# Side-chain swaps in a minibinder against an anti-sigma factor antagonist

The target is an anti-sigma factor antagonist from unclassified Spirochaetota, or possibly one domain of it: MDIQIKEESDVVNIMVFGDIEMMSIKNFKEKLFEIGNNLDKNIEIDLSNVDYIDSSGVGVLISLLKLQKKKGKNLNIKKVSSKVLSVLKLSSLSDVFEM

The starting design is an 81-residue minibinder: PTEADRAGLRRIRARFKASLPTASPEDRTKIRSIILNIQVKLRTGTTIFAPLRDSLRAKFAGVFARYGVDLDEFLRILTAP

The site on the target is mostly helical. One stretch runs from D54 to K66 and includes the nonpolar V58 and I62. Another runs from S86 to V96, where S91 and the loop residue S92 lie between L90 and L93. The binder meets them with helix 2, helix 3 and the connecting loop. Both chains have an S55.

Every structure and outcome here is computed rather than measured. Each step modifies the incumbent, meaning the best design so far, and is judged against it.

Step 1. The swap is L to N at position 36 in helix 2, where leucine rests against target S55. The variant comes out far behind in the prediction and is dropped. It has no reliable bound arrangement from which to read contacts, but a polar amide may be a poor substitute for leucine's nonpolar surface.

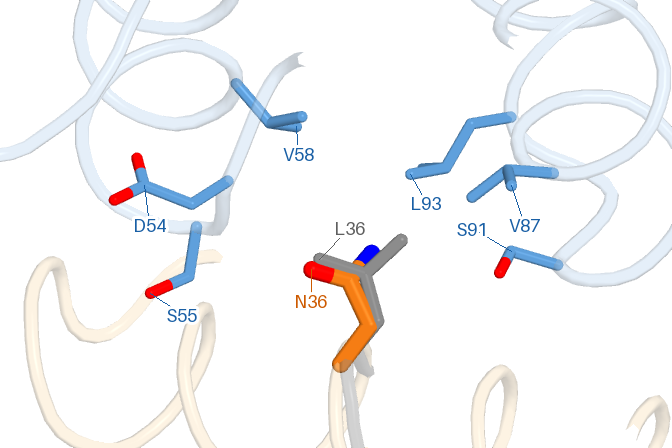
L to N at position 36, overlaid on the incumbent's pose, with the old side chain gray, the new one orange, and target residues including S55, V58 and L93 blue. Dashes in these pictures mark polar contacts in a single prediction; the discussion ignores those that don't recur across predictions.

Step 2. The binder's loop takes T to D at position 46, where threonine only grazes target I62. This is predicted to be highly advantageous, and the variant becomes the incumbent. D46 forms a salt bridge with target K66, so the gain probably comes from giving a little-used position an oppositely charged partner.

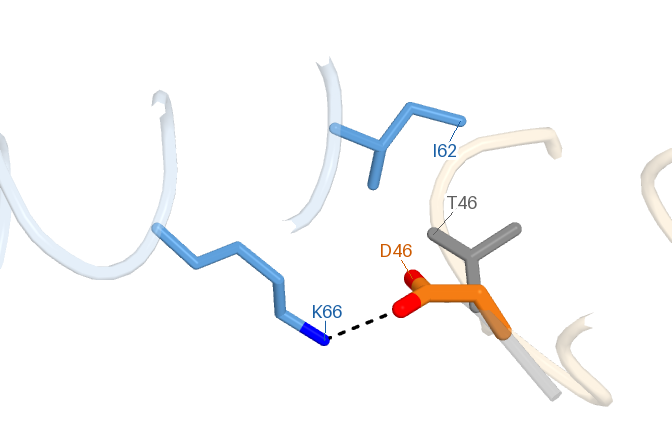
T to D at position 46, with target I62 and K66.

Step 3. Next is S to A at position 33, where helix 2 lies against target L90 and S91. The variant comes out ahead in the prediction, and A33 is carried forward with D46. Alanine touches the same two residues, and may benefit from having no hydroxyl to strip of water beside a leucine.

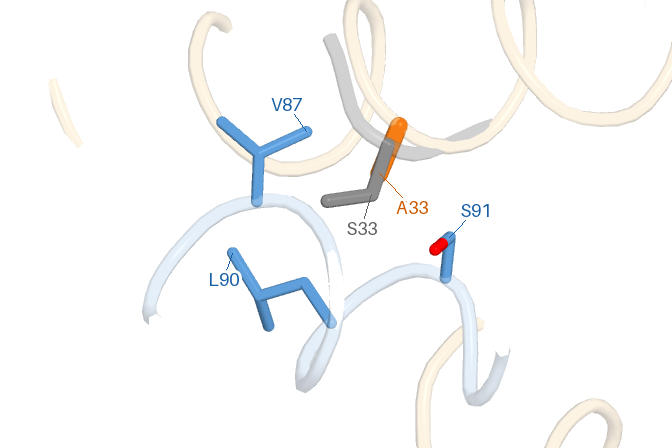
S to A at position 33, with target V87, L90 and S91.

Step 4. D to V at position 46 replaces the loop aspartate paired with target K66. The swap is predicted to be damaging, so D46 stays. Valine leans on target I62, but the salt bridge disappears, as does the contact between binder K59 and target L90. Nonpolar packing seems to be worth less here than the charge pair.

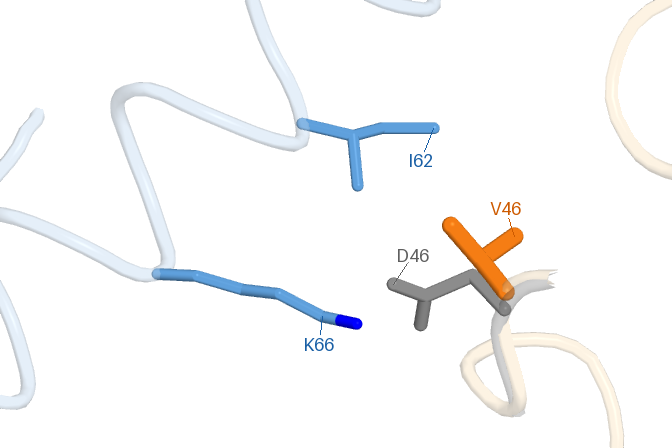
D to V at position 46, with target I62 and K66.

Step 5. Two swaps come together: Q to F at position 39 in helix 2, and L to F at position 52 in helix 3. The glutamine skims target S55, and the leucine touches target S92. The pair comes out behind in the prediction and is set aside. F39 meets target S55 and S56, while F52 reaches target S92, D95 and V96. However, binder V40 shifts from target S55 and V58 to I62, and binder R43 leaves target S56. The rings may disturb existing packing, though neither can be blamed alone.

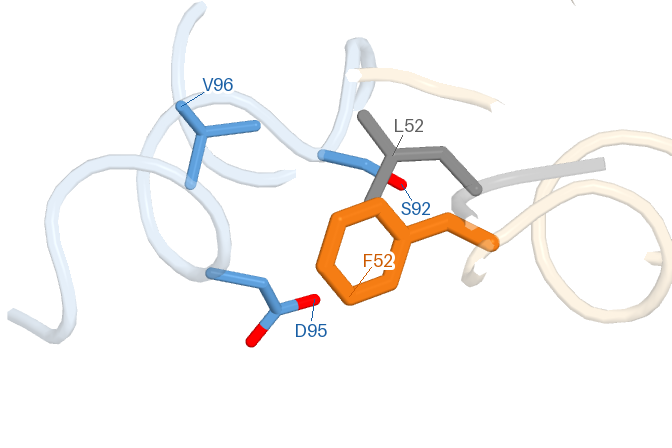
L to F at position 52, with target S92, D95 and V96.

Step 6. In helix 3, L to H at position 56 changes a residue lying against target S92. This is predicted to be severely damaging, and L56 remains. Histidine keeps the contact and adds a hydrogen bond to target S92, while binder S55 loses its own bond there. Exchanging one bond for another probably fails to repay the cost of burying a polar ring.

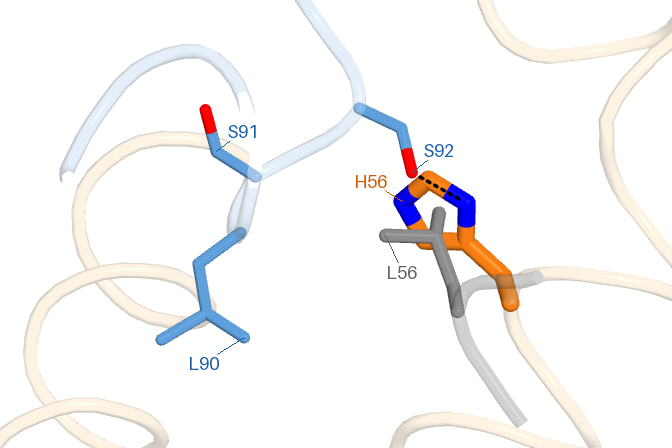
L to H at position 56, with target L90, S91 and S92.

Step 7. L to A at position 56 shortens that same leucine beside target S92. The prediction puts it far behind the incumbent, which stands. Alanine makes no consistent target contact. Binder S55 loses its bond to target S92 and binder K59 leaves target L90, although new contacts appear elsewhere. Together with step 6, this suggests that leucine's nonpolar bulk supports its neighbours.

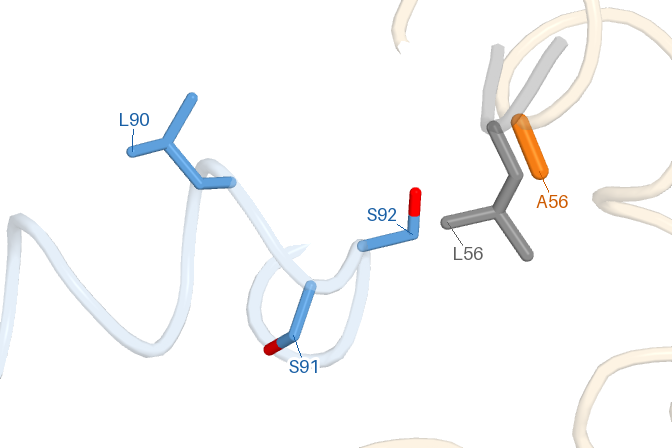
L to A at position 56, with target L90, S91 and S92.

Step 8. The swap is V to S at position 40, where helix 2 presses against target S55 and V58. It is predicted to be very damaging and is discarded. Serine only brushes those residues, probably because it is too small and polar to cover the surface that valine does.

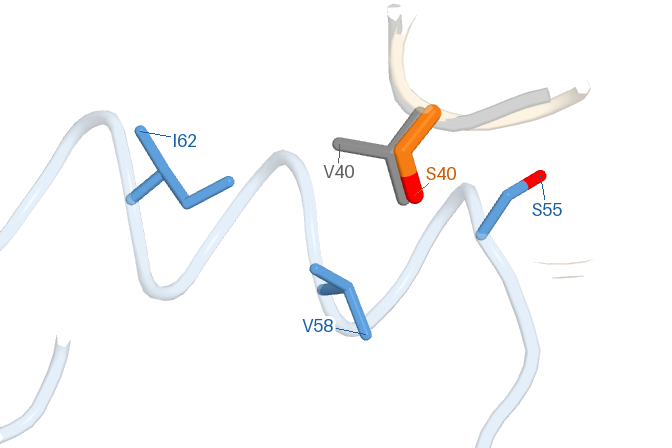
V to S at position 40, with target S55, V58 and I62.

Step 9. This step combines L to G at position 36 with S to F at position 55. In the incumbent, L36 touches target S55 and L93, while binder S55, in helix 3, hydrogen-bonds to target S92. The combination falls far behind in the prediction and is not kept. No dependable pose emerges. Glycine removes packing and can loosen a helix, and phenylalanine lacks the bonding hydroxyl, so either or both could be responsible.

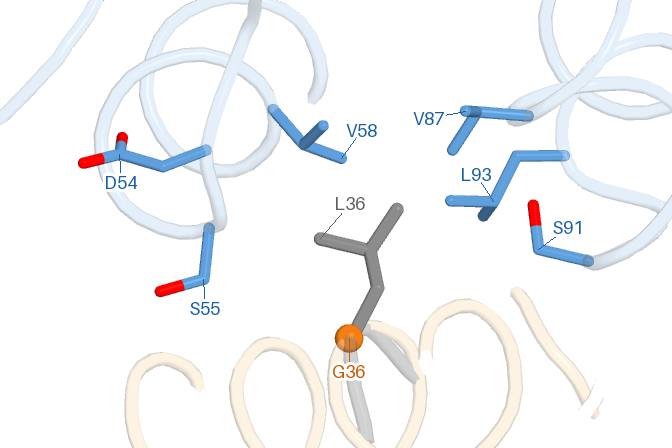
L to G at position 36, overlaid on the incumbent's pose, with target D54, S55, V58 and L93.

Step 10. V to M at position 40 lengthens the side chain facing target S55 and V58. The variant comes out behind in the prediction, so V40 stays. Methionine keeps both contacts and adds target G59, but binder I48 loses target V96. Its nonpolar character may explain why it costs less than serine, while its length may nudge the loop aside.

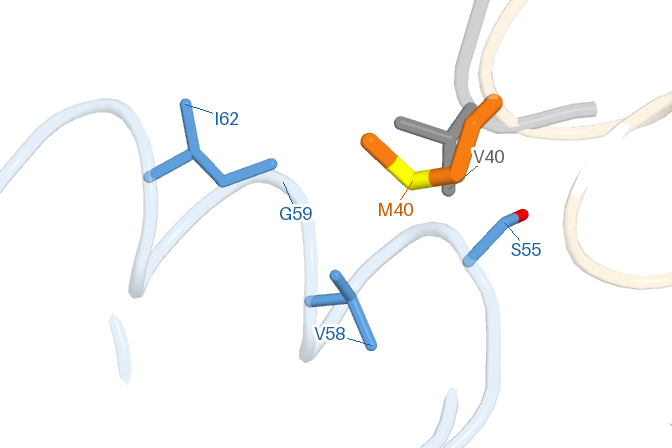
V to M at position 40, with target S55, V58, G59 and I62.

Step 11. Helix 3 receives K to Y at position 59. The lysine touches target L90 and hydrogen-bonds to both target S92 and the backbone of target K89. The swap is predicted to be strongly damaging, and K59 is retained. Tyrosine preserves only the L90 contact, suggesting that its rigid ring cannot place a donor where lysine's flexible chain can.

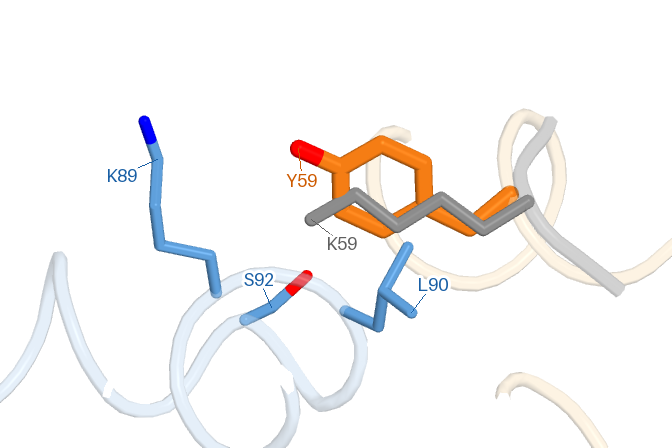
K to Y at position 59, with target K89, L90 and S92.

Step 12. Helix 2 takes T to R at position 29 and Q to E at position 39. The threonine rests on target L90, and the glutamine hardly reaches target S55. The pair comes out ahead in the prediction, and both swaps join the incumbent. R29 merely skirts target S86 and L90, and E39 stays marginal, but binder R43 now touches and hydrogen-bonds to target S55. E39 might orient R43, one helical turn away, although the two swaps' contributions cannot be separated.

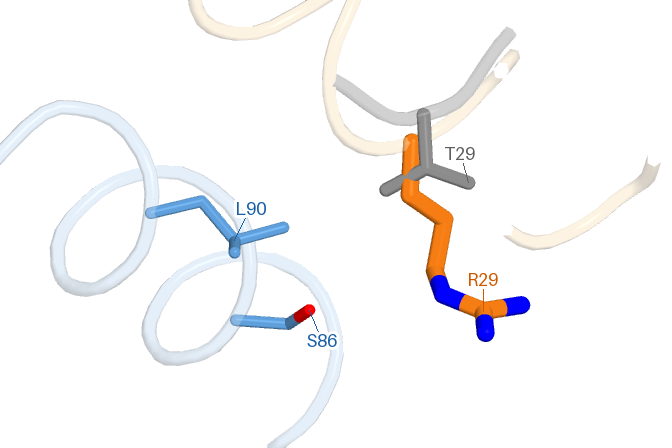
T to R at position 29, with target S86 and L90.

Step 13. The swaps are I to L at position 48, a loop residue against target I62 and V96, and S to L at position 55, which hydrogen-bonds to target S92. Together they are predicted to be damaging, and neither is kept. L48 retains both partners, whereas L55 only grazes target S92 and D95. The missing serine bond is a plausible cause, but binder L36, R43 and K59 also lose contacts, and the loop swap may contribute.

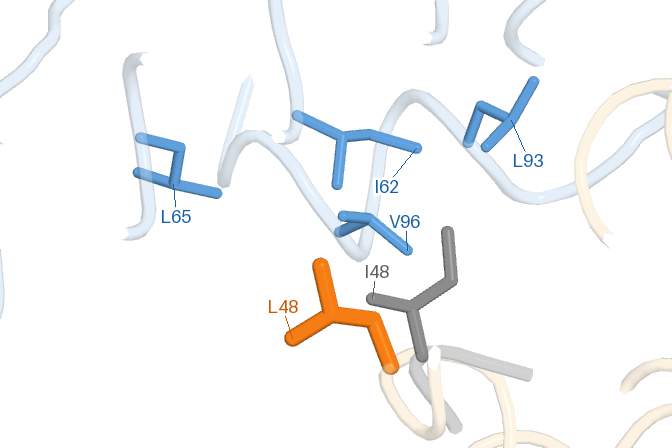
I to L at position 48, with target I62, L65, L93 and V96.

Step 14. A to H at position 33 puts a ring where alanine meets target L90 and S91. In the prediction it comes out far behind, leaving the incumbent in place. Histidine touches target V87 and L90 but not S91. Binder L36 loses target D54 and L93, and binder R43 loses its hydrogen bond. The ring probably needs more room than this close approach allows.

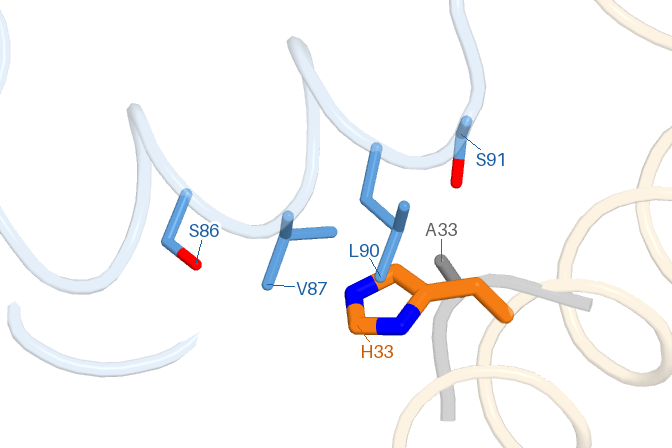
A to H at position 33, with target S86, V87, L90 and S91.

Step 15. A to V at position 33 adds two methyl groups to the residue against target L90 and S91. The swap is predicted to be tolerated but about neutral, so A33 stays. Valine holds both partners and adds target V87, while binder L36 loses target L93 and binder R43 loses its hydrogen bond. The gains and losses may cancel.

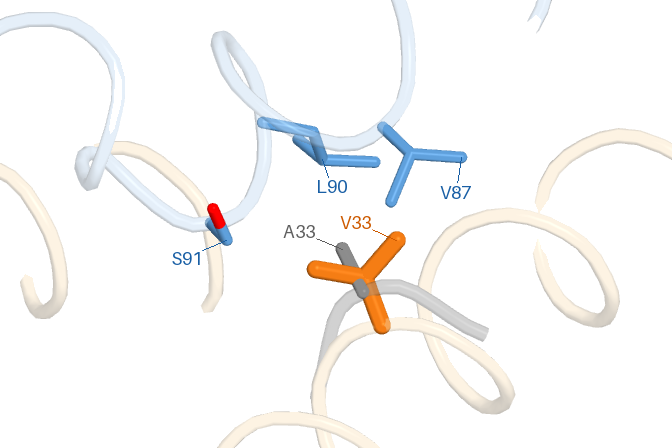
A to V at position 33, with target V87, L90 and S91.

Step 16. R to H at position 29 accompanies K to L at position 30 in helix 2. Both old residues lightly touch target L90, and the arginine also skims target S86. The variant comes out about level in the prediction and is not adopted. Both new residues just brush L90, which suggests that these positions are peripheral.

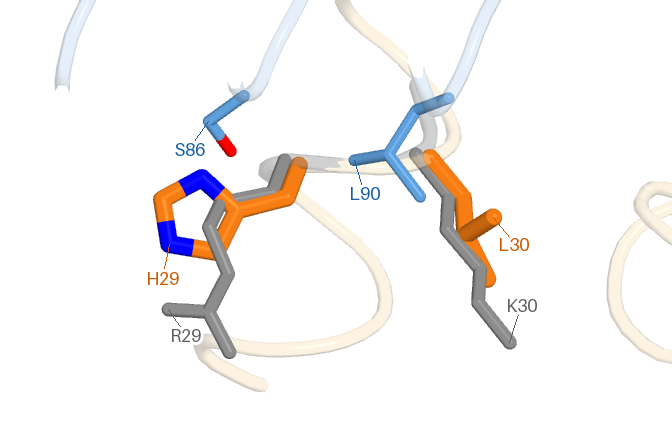
R to H at position 29 and K to L at position 30, with target S86 and L90.

Step 17. N to L at position 37 replaces a helix 2 amide that sits against target S91 and hydrogen-bonds to its backbone. This is predicted to be tolerated, with no clear change, and N37 remains. Leucine contacts target S91 and L93, while binder F49 loses L93. New nonpolar packing may offset the lost bond.

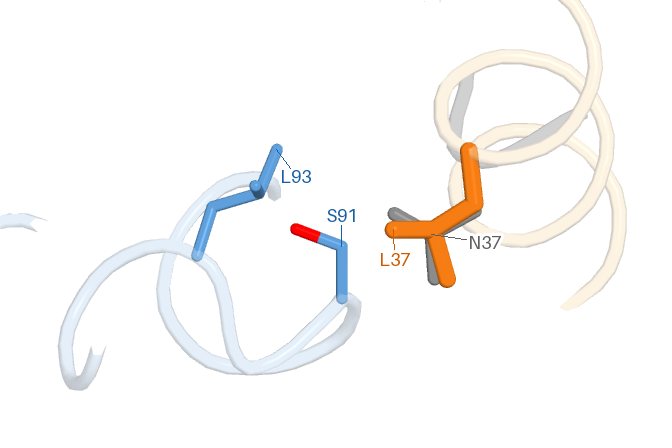
N to L at position 37, with target S91 and L93.

Step 18. The swap is L to P at position 36, where leucine touches target D54, S55 and L93. It is predicted to be severely damaging, and the incumbent stands. The variant cannot be placed reliably on the target. Proline may distort helix 2, but the earlier variants here suggest that losing leucine is costly in itself.

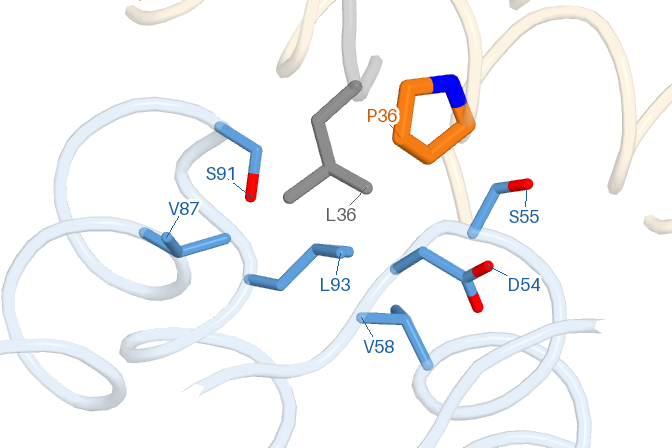
L to P at position 36, overlaid on the incumbent's pose, with target D54, S55, V58 and L93.

The best design overall is the incumbent from step 12, which comes out far ahead of the start in the prediction and has a confidently modelled interface. It carries R29, A33, E39 and D46: PTEADRAGLRRIRARFKASLPTASPEDRRKIRAIILNIEVKLRTGDTIFAPLRDSLRAKFAGVFARYGVDLDEFLRILTAP

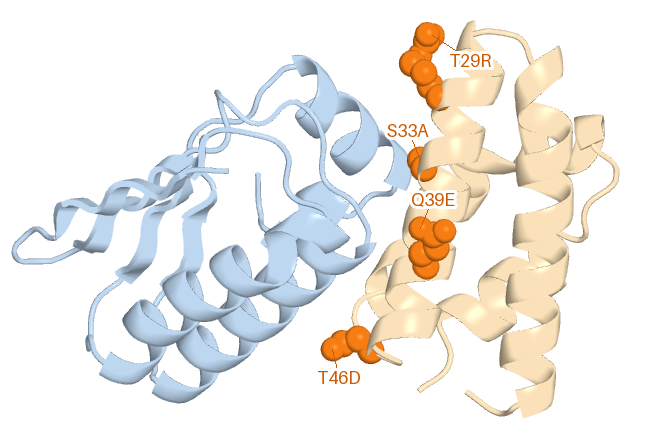
The final complex, with the target pale blue, the binder pale orange and side chains that differ from the start shown as orange spheres.

Against this target, the predictions favor nonpolar side chains of well-matched size: binder L36 against target D54, S55 and L93, binder V40 against target S55 and V58, and binder L56 against target S91 and S92. Position 33 does best with alanine or valine. The binder's I48 and F49 cover target I62, L93 and V96, though neither is tested alone.

Among polar contacts, they favor aspartate at position 46 opposite target K66, lysine at 59 for target K89 and S92, and probably serine at 55. Binder R29 and E39 are favored as a pair, with some latitude at positions 29, 30 and 37. The predictions argue against replacing binder L36 or K59, shrinking positions 40 and 56 or making them polar, and adding bulk such as histidine at 33 or methionine at 40, where new contacts come at the expense of existing ones.